# Single-residue replacements in a nanobody against a cyanobacterial toxin

The target is a toxin from Cyanobacteriota, or possibly one domain of it: MTAQFRLTEPAIQDIEQIADYIARQSGLDRADRFLNKLDAKFAKIAQFPNLGRQRDEILPGLRSLPMDNYLILYMVIGQDVEIFRVVSGYRDLSVLFTDADD

The starting nanobody, numbered sequentially like the target, is: QVQLQESGGGLVQPGGSLRLSCAASGRISSVSFMSWFRQAPGKEREFVAVAYLGSDVTFYADSVQGRFTVSRDDAKNTVYLQMNSLKPEDTAVYYCAIRDLGSPSLGLRYWGQGTQVTVSA

The predicted pose of the binder on its target:
Amino acid sequence: MTAQFRLTEPAIQDIEQIADYIARQSGLDRADRFLNKLDAKFAKIAQFPNLGRQRDEILPGLRSLPMDNYLILYMVIGQDVEIFRVVSGYRDLSVLFTDADD
Amino acid sequence: QVQLQESGGGLVQPGGSLRLSCAASGRISSVSFMSWFRQAPGKEREFVAVAYLGSDVTFYADSVQGRFTVSRDDAKNTVYLQMNSLKPEDTAVYYCAIRDLGSPSLGLRYWGQGTQVTVSA
Repeated sequence: MTAQFRLTEPAIQDIEQIADYIARQSGLDRADRFLNKLDAKFAKIAQFPNLGRQRDEILPGLRSLPMDNYLILYMVIGQDVEIFRVVSGYRDLSVLFTDADD
Repeated sequence: QVQLQESGGGLVQPGGSLRLSCAASGRISSVSFMSWFRQAPGKEREFVAVAYLGSDVTFYADSVQGRFTVSRDDAKNTVYLQMNSLKPEDTAVYYCAIRDLGSPSLGLRYWGQGTQVTVSA
């Protein structure tokens, strides 16, 4: 059995937005290198799902792993991993994950 | 943005069963997590169970594993908590919560108002 990774639609949109930004600021070659690095990181997460920090205080089973200025949010689903989001990684996650007032 | 309504609480004898419902209104994505928590008098609110709406994945607290089951009706945006073999220590207000990881706000958790479950002879 070989573990695989899957991307959610929000994760795909995150990646596209980041790649578009890098392409505009630093050119297509830099954007391609970012995408290759990110894909390799996803494959590494599928192989070693416990690499990311446990974030059970946010959601049971959630993990986060930094890459460059970004944070990869994911969870183990069955035999595979699901990548939920790729977000700016220098924010404190506890600030992002709060309770709604209303 | 998202409103939750719990129902199905009540008084039941030890060993009995209840089924709680949590209906969500508003926009939610498939990258949403609907959870059950409970709070007994004088205690902190504790996690009971969670369902990931994007797949069949669920997680349960150790104290309810094997006795409680989460199911869902995606057409109605509703999750259920089937509680079997109830014990007096299951007495609590049960809260539904939702967190939508696909939202632009990322990670806000919305709570329902709670439904009382009382297990006593």

All structures and binding outcomes here are predictions, with no experimental measurements behind them.

Mutant 1. F59N places a small amide at CDR2 Phe59, whose ring rests against target Pro60, Gly61 and Met75. Predicted binding deteriorates relative to the parent sequence, meaning the best design so far. Asn59 only grazes target Pro60, probably because it lacks the broad nonpolar face needed to cover this patch. Phe59 is retained.

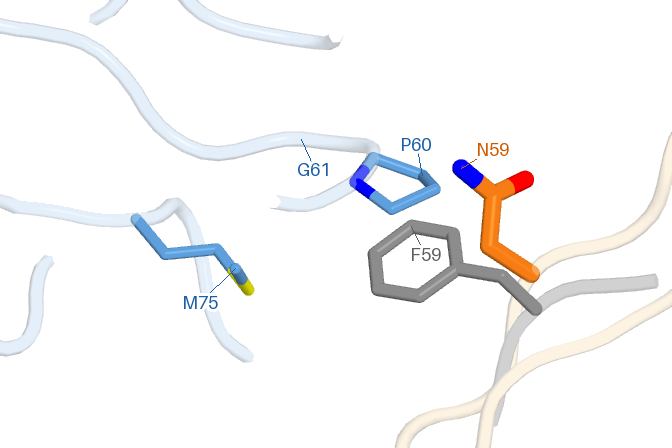
F59N beside target Pro60, Gly61 and Met75, with the old side chain gray, the new one orange and target residues blue. Here and below, any dashes link polar atoms that lie close in one sampled model; the text counts only contacts that most of the models share.

Mutant 2. V57R introduces a long, cationic side chain at CDR2 Val57, which contacts Ile77 on a target strand. With V57R, the binder is predicted to bind far less tightly, and no reliable pose emerges. A charged group may be hard to accommodate beside the nonpolar isoleucine. The replacement is discarded.

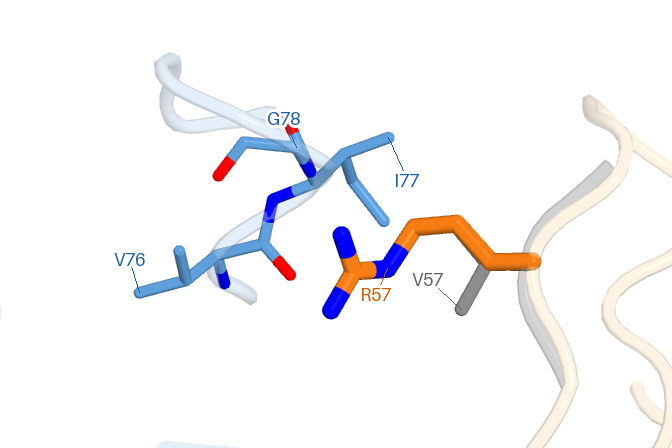
V57R superimposed on the parent pose, with target Val76, Ile77 and Gly78.

Mutant 3. F33L removes the ring of CDR1 Phe33, which lies against target Leu59, Met75 and Phe84. In this mutant, the modelled hold on the target is much weaker, and the binder cannot be placed with confidence. Leucine is hydrophobic but presumably lacks the size and flat shape to span these residues. Phe33 stays.

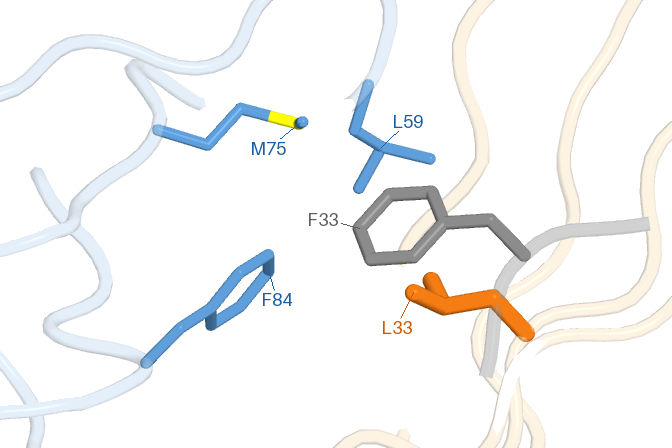
F33L with target Leu59, Met75 and Phe84.

Mutant 4. G107R adds a large, charged side chain at CDR3 Gly107, which lightly brushes target Leu96, Phe97 and Thr98. The replacement counts as a heavy loss for predicted binding and yields no dependable pose. Glycine may permit a close approach, or a backbone conformation, that arginine disfavors. Gly107 is kept.

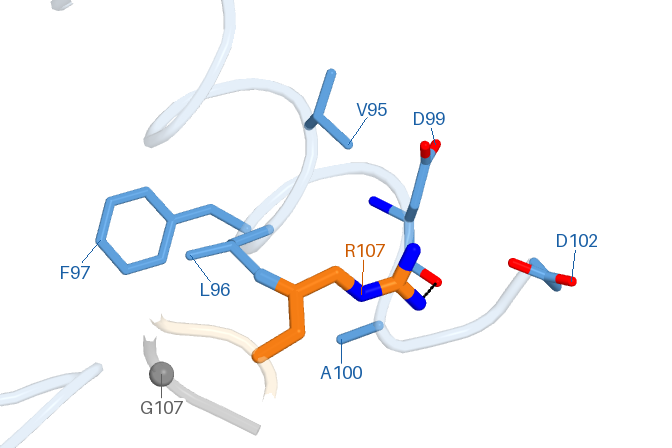
G107R near target Val95, Leu96, Phe97, Asp99, Ala100 and Asp102.

Mutant 5. Y52L alters CDR2 Tyr52, which sits against target Ile77, Glu82 and Phe84 and hydrogen-bonds to the glutamate. Computed binding deteriorates sharply versus the parent sequence, leaving the pose uncertain. Leucine offers neither an aromatic ring nor a hydroxyl, and either omission could be responsible. The parent sequence is unchanged.

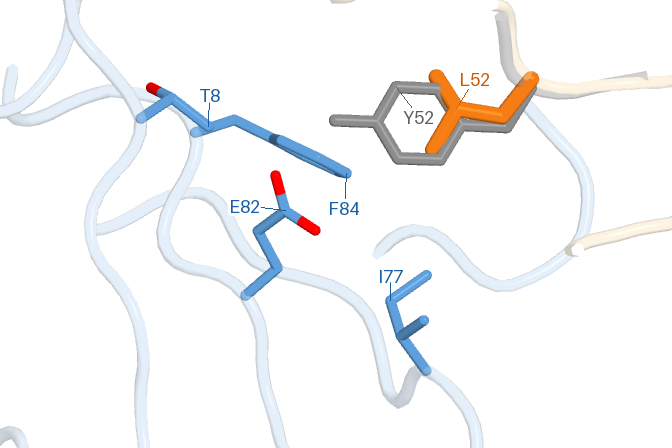
Y52L superimposed on the parent pose, with target Thr8, Ile77, Glu82 and Phe84.

Mutant 6. Y52M exchanges the same tyrosine, the hydrogen-bond partner of target Glu82, for a flexible thioether side chain. With Y52M, the binder is expected to bind much less tightly, and no trustworthy complex is obtained. Together with Y52L, this suggests that hydrophobicity alone is insufficient here, although neither mutant separates the ring's role from the hydroxyl's. Tyr52 remains.

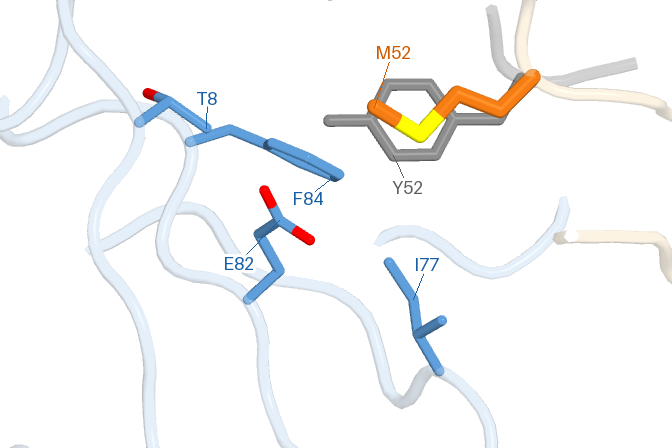
Y52M with target Thr8, Ile77, Glu82 and Phe84.

Mutant 7. S105Y enlarges CDR3 Ser105, which has no persistent contact with the target. In the S105Y mutant, the predicted hold is weaker. Tyr105 likewise finds no stable partner, while binder Arg99 loses its packing against target Ile58. Direct contacts at position 105 do not explain the result, though a shift in the loop might. Ser105 is retained.

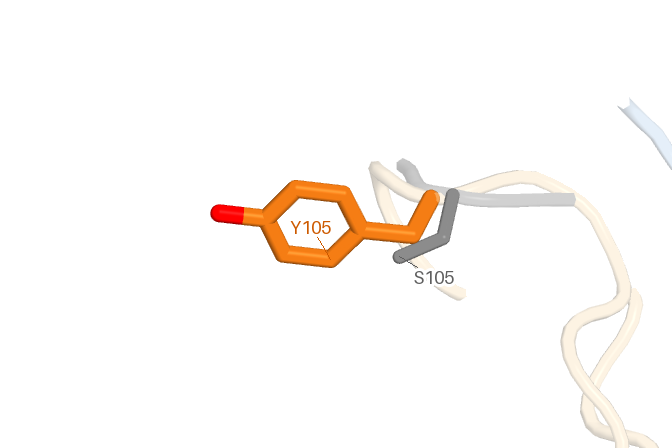
S105Y, with no target residue near enough to be drawn.

Mutant 8. R99L puts a shorter, nonpolar residue at CDR3 Arg99, which contacts target Ile58 and Leu59 and hydrogen-bonds to the Ile58 backbone. The replacement is a gain for predicted binding and enters the parent sequence. Leu99 packs against target Phe97. Binder Arg109 takes over the hydrogen bond to Ile58, and binder Gly107 gains a main-chain hydrogen bond with target Thr98, although binder Leu101 loses its packing on target Leu59. Leucine probably suits these hydrophobic surroundings and lets CDR3 settle along the target backbone.

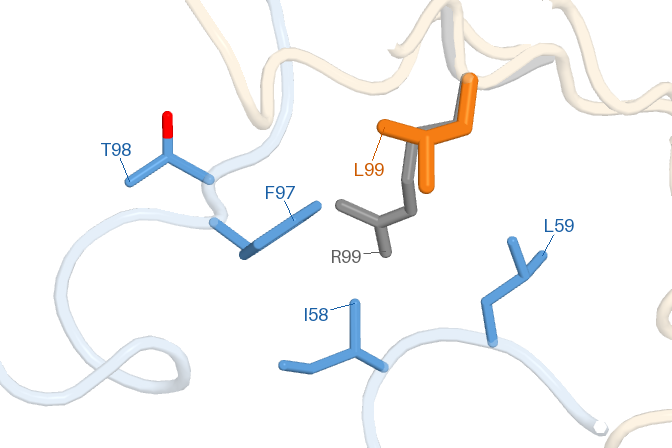
R99L with target Ile58, Leu59, Phe97 and Thr98.

Mutant 9. R109P changes CDR3 Arg109, which now hydrogen-bonds to the backbone of target Ile58 and pairs its own main chain with target Thr98 and Ala100. Modelled binding deteriorates versus the parent sequence. Pro109 makes only marginal contact with target Asp99. Binder Gly107 and Trp111 lose their hydrogen bonds to target Thr98 and Asp99, respectively, and binder Tyr110 no longer rests on target Ala100. Proline, which lacks an amide hydrogen and constrains the backbone, likely disrupts pairing along this whole segment. Arg109 is kept.

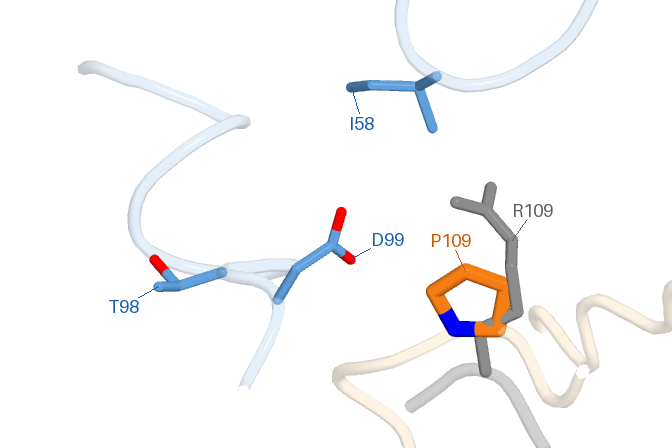
R109P with target Ile58, Thr98 and Asp99.

Mutant 10. F33I substitutes a β-branched residue for the CDR1 ring that meets target Leu59, Met75 and Phe84. With F33I, the binder is predicted to bind far less tightly, and its placement is unresolved. Isoleucine thus fares like leucine, supporting the inference that this site prefers a broad aromatic surface. The replacement is dropped.

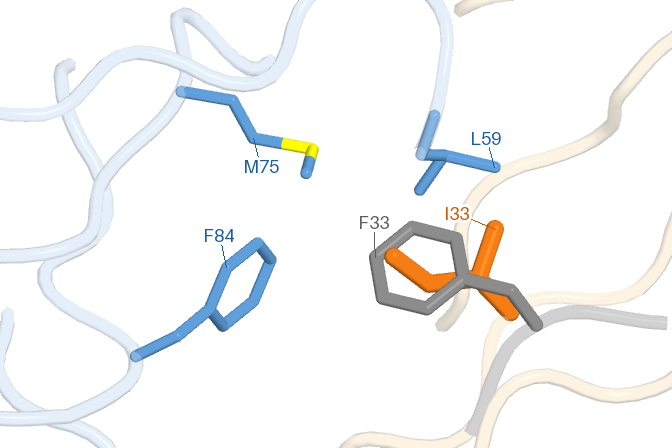
F33I with target Leu59, Met75 and Phe84.

Mutant 11. L99F installs a ring at CDR3 Leu99, which contacts target Phe97. In the L99F mutant, the computed hold is weaker. Yet Phe99 reaches target Ile58 and Leu59 as well as Phe97, and binder Leu106 gains packing against target Arg85 and Leu96. These added contacts do not account for the decline; the rigid ring may fit less comfortably than leucine. Leu99 stays.

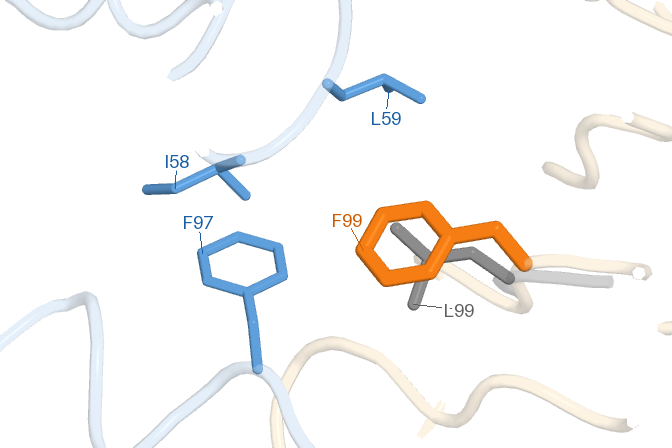
L99F with target Ile58, Leu59 and Phe97.

Mutant 12. L106W enlarges CDR3 Leu106, which in the current parent sequence only skims target Leu73, Arg85, Val87, Leu96 and Phe97. The replacement is a win for predicted binding and is carried forward. Trp106 packs against all of these residues, although binder Ser103 loses its backbone hydrogen bond to target Arg85. The indole appears to cover a largely nonpolar patch too wide for leucine, which plausibly outweighs the lost bond.

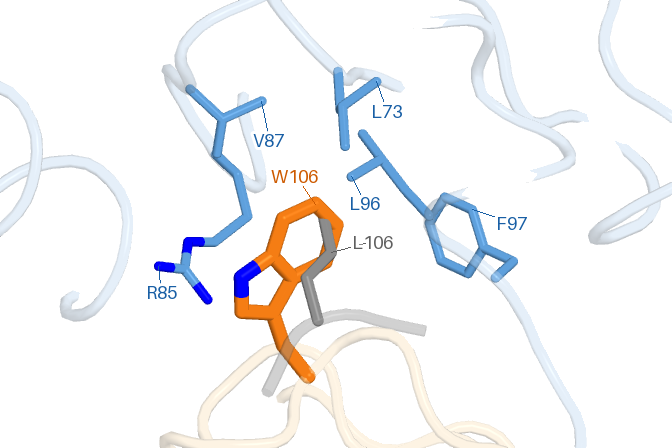
L106W with target Leu73, Arg85, Val87, Leu96 and Phe97.

Mutant 13. L101G removes the side chain of CDR3 Leu101, a residue that contacts target Phe84 and Phe97 and hydrogen-bonds through its backbone to target Arg85. Predicted binding deteriorates greatly, with no credible pose. Glycine probably leaves a gap beside the target's rings and makes the loop more mobile. Leu101 is retained.

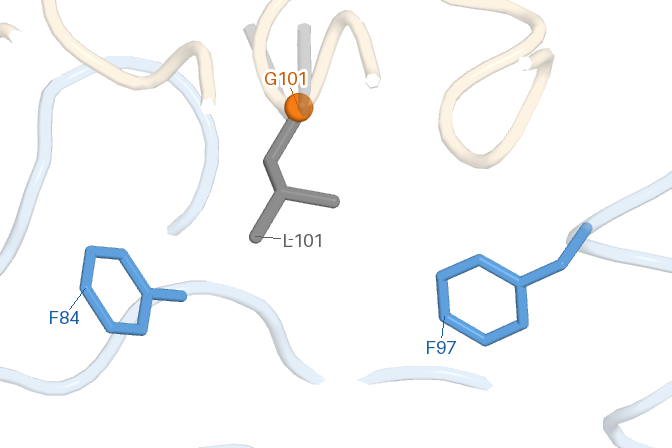
L101G with target Phe84 and Phe97.

Mutant 14. L99G reduces CDR3 Leu99, another partner of target Phe97, to its backbone. With L99G, the binder is expected to bind much less tightly, and its contacts cannot be assigned reliably. Lost packing and added flexibility are both plausible causes. Alongside the results for arginine and phenylalanine, this points to a preference for a medium-sized aliphatic side chain. Leu99 remains.

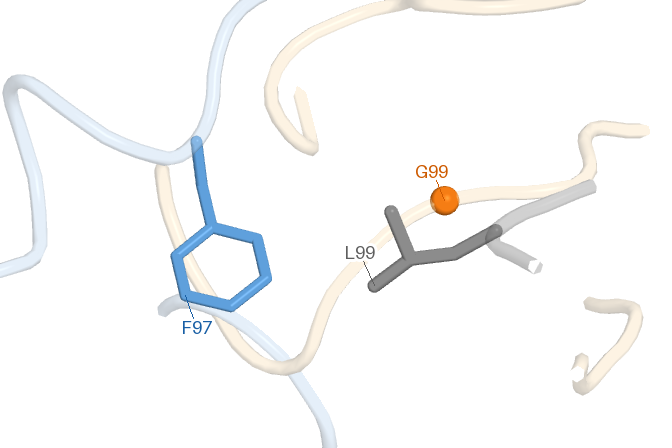
L99G superimposed on the parent pose, with target Phe97.

Mutant 15. R109D shortens CDR3 Arg109 and reverses its charge, at a position hydrogen-bonded to the backbones of target Ile58, Thr98 and Ala100. In this mutant, the modelled hold is far weaker, and no pose is well supported. The aspartate side chain cannot donate a hydrogen bond to Ile58. It may also repel target Asp99, with which Arg109 forms a salt bridge in the starting design. The replacement is discarded.

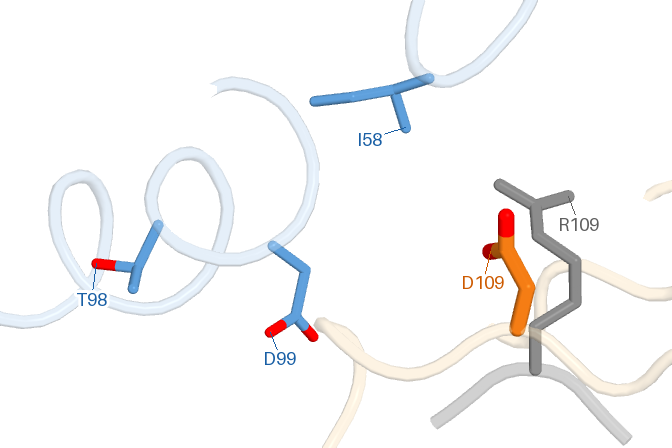
R109D with target Ile58, Thr98 and Asp99.

Mutant 16. V57H introduces an imidazole at CDR2 Val57, which lies against target Ile77. The replacement counts as a gain for predicted binding and joins the parent sequence. His57 keeps the Ile77 contact, while binder Phe59 loses its packing against target Met75, so the contacts offer no clear explanation. A compact, mostly neutral ring may sit against the isoleucine better than either valine or the long, charged arginine.

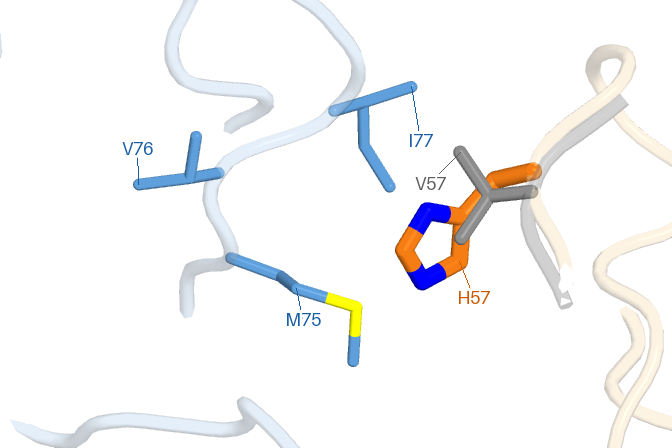
V57H with target Met75, Val76 and Ile77.

The best design combines V57H, R99L and L106W. It is predicted to bind far better than the starting nanobody, and its interface is modelled with confidence.

Its sequence is: QVQLQESGGGLVQPGGSLRLSCAASGRISSVSFMSWFRQAPGKEREFVAVAYLGSDHTFYADSVQGRFTVSRDDAKNTVYLQMNSLKPEDTAVYYCAILDLGSPSWGLRYWGQGTQVTVSA

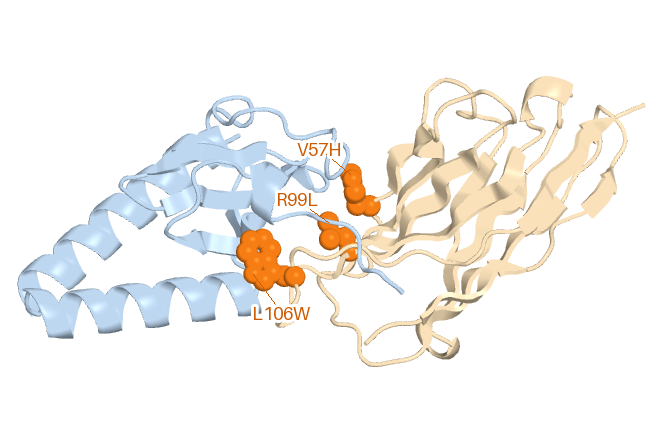
The final complex, with the target pale blue, the binder pale orange and the V57H, R99L and L106W side chains as orange spheres.

The predictions favor a binder that covers this target's hydrophobic patches with side chains of matching shape. Around target Met75, Ile77 and Phe84, they favor aromatic residues at binder positions 33 and 52, with Tyr52 also hydrogen-bonding to target Glu82. Nearby, they prefer histidine at binder position 57 and phenylalanine at 59, the latter over target Pro60. Around target Phe97, they favor leucines at binder positions 99 and 101 and a large aromatic residue at 106. Binder Gly107 and Arg109 complete the arrangement by pairing with the backbone of the target loop from Thr98 to Ala100.

The predictions disfavor non-aromatic replacements at binder positions 33, 52 and 59, glycine at 99 or 101, arginine at 57 or 107, and proline or aspartate at 109. Added bulk is expected to help only at suitable sites: tryptophan is favored at 106, whereas tyrosine at 105 finds no steady partner and phenylalanine at 99 is predicted to weaken binding despite touching more of the target.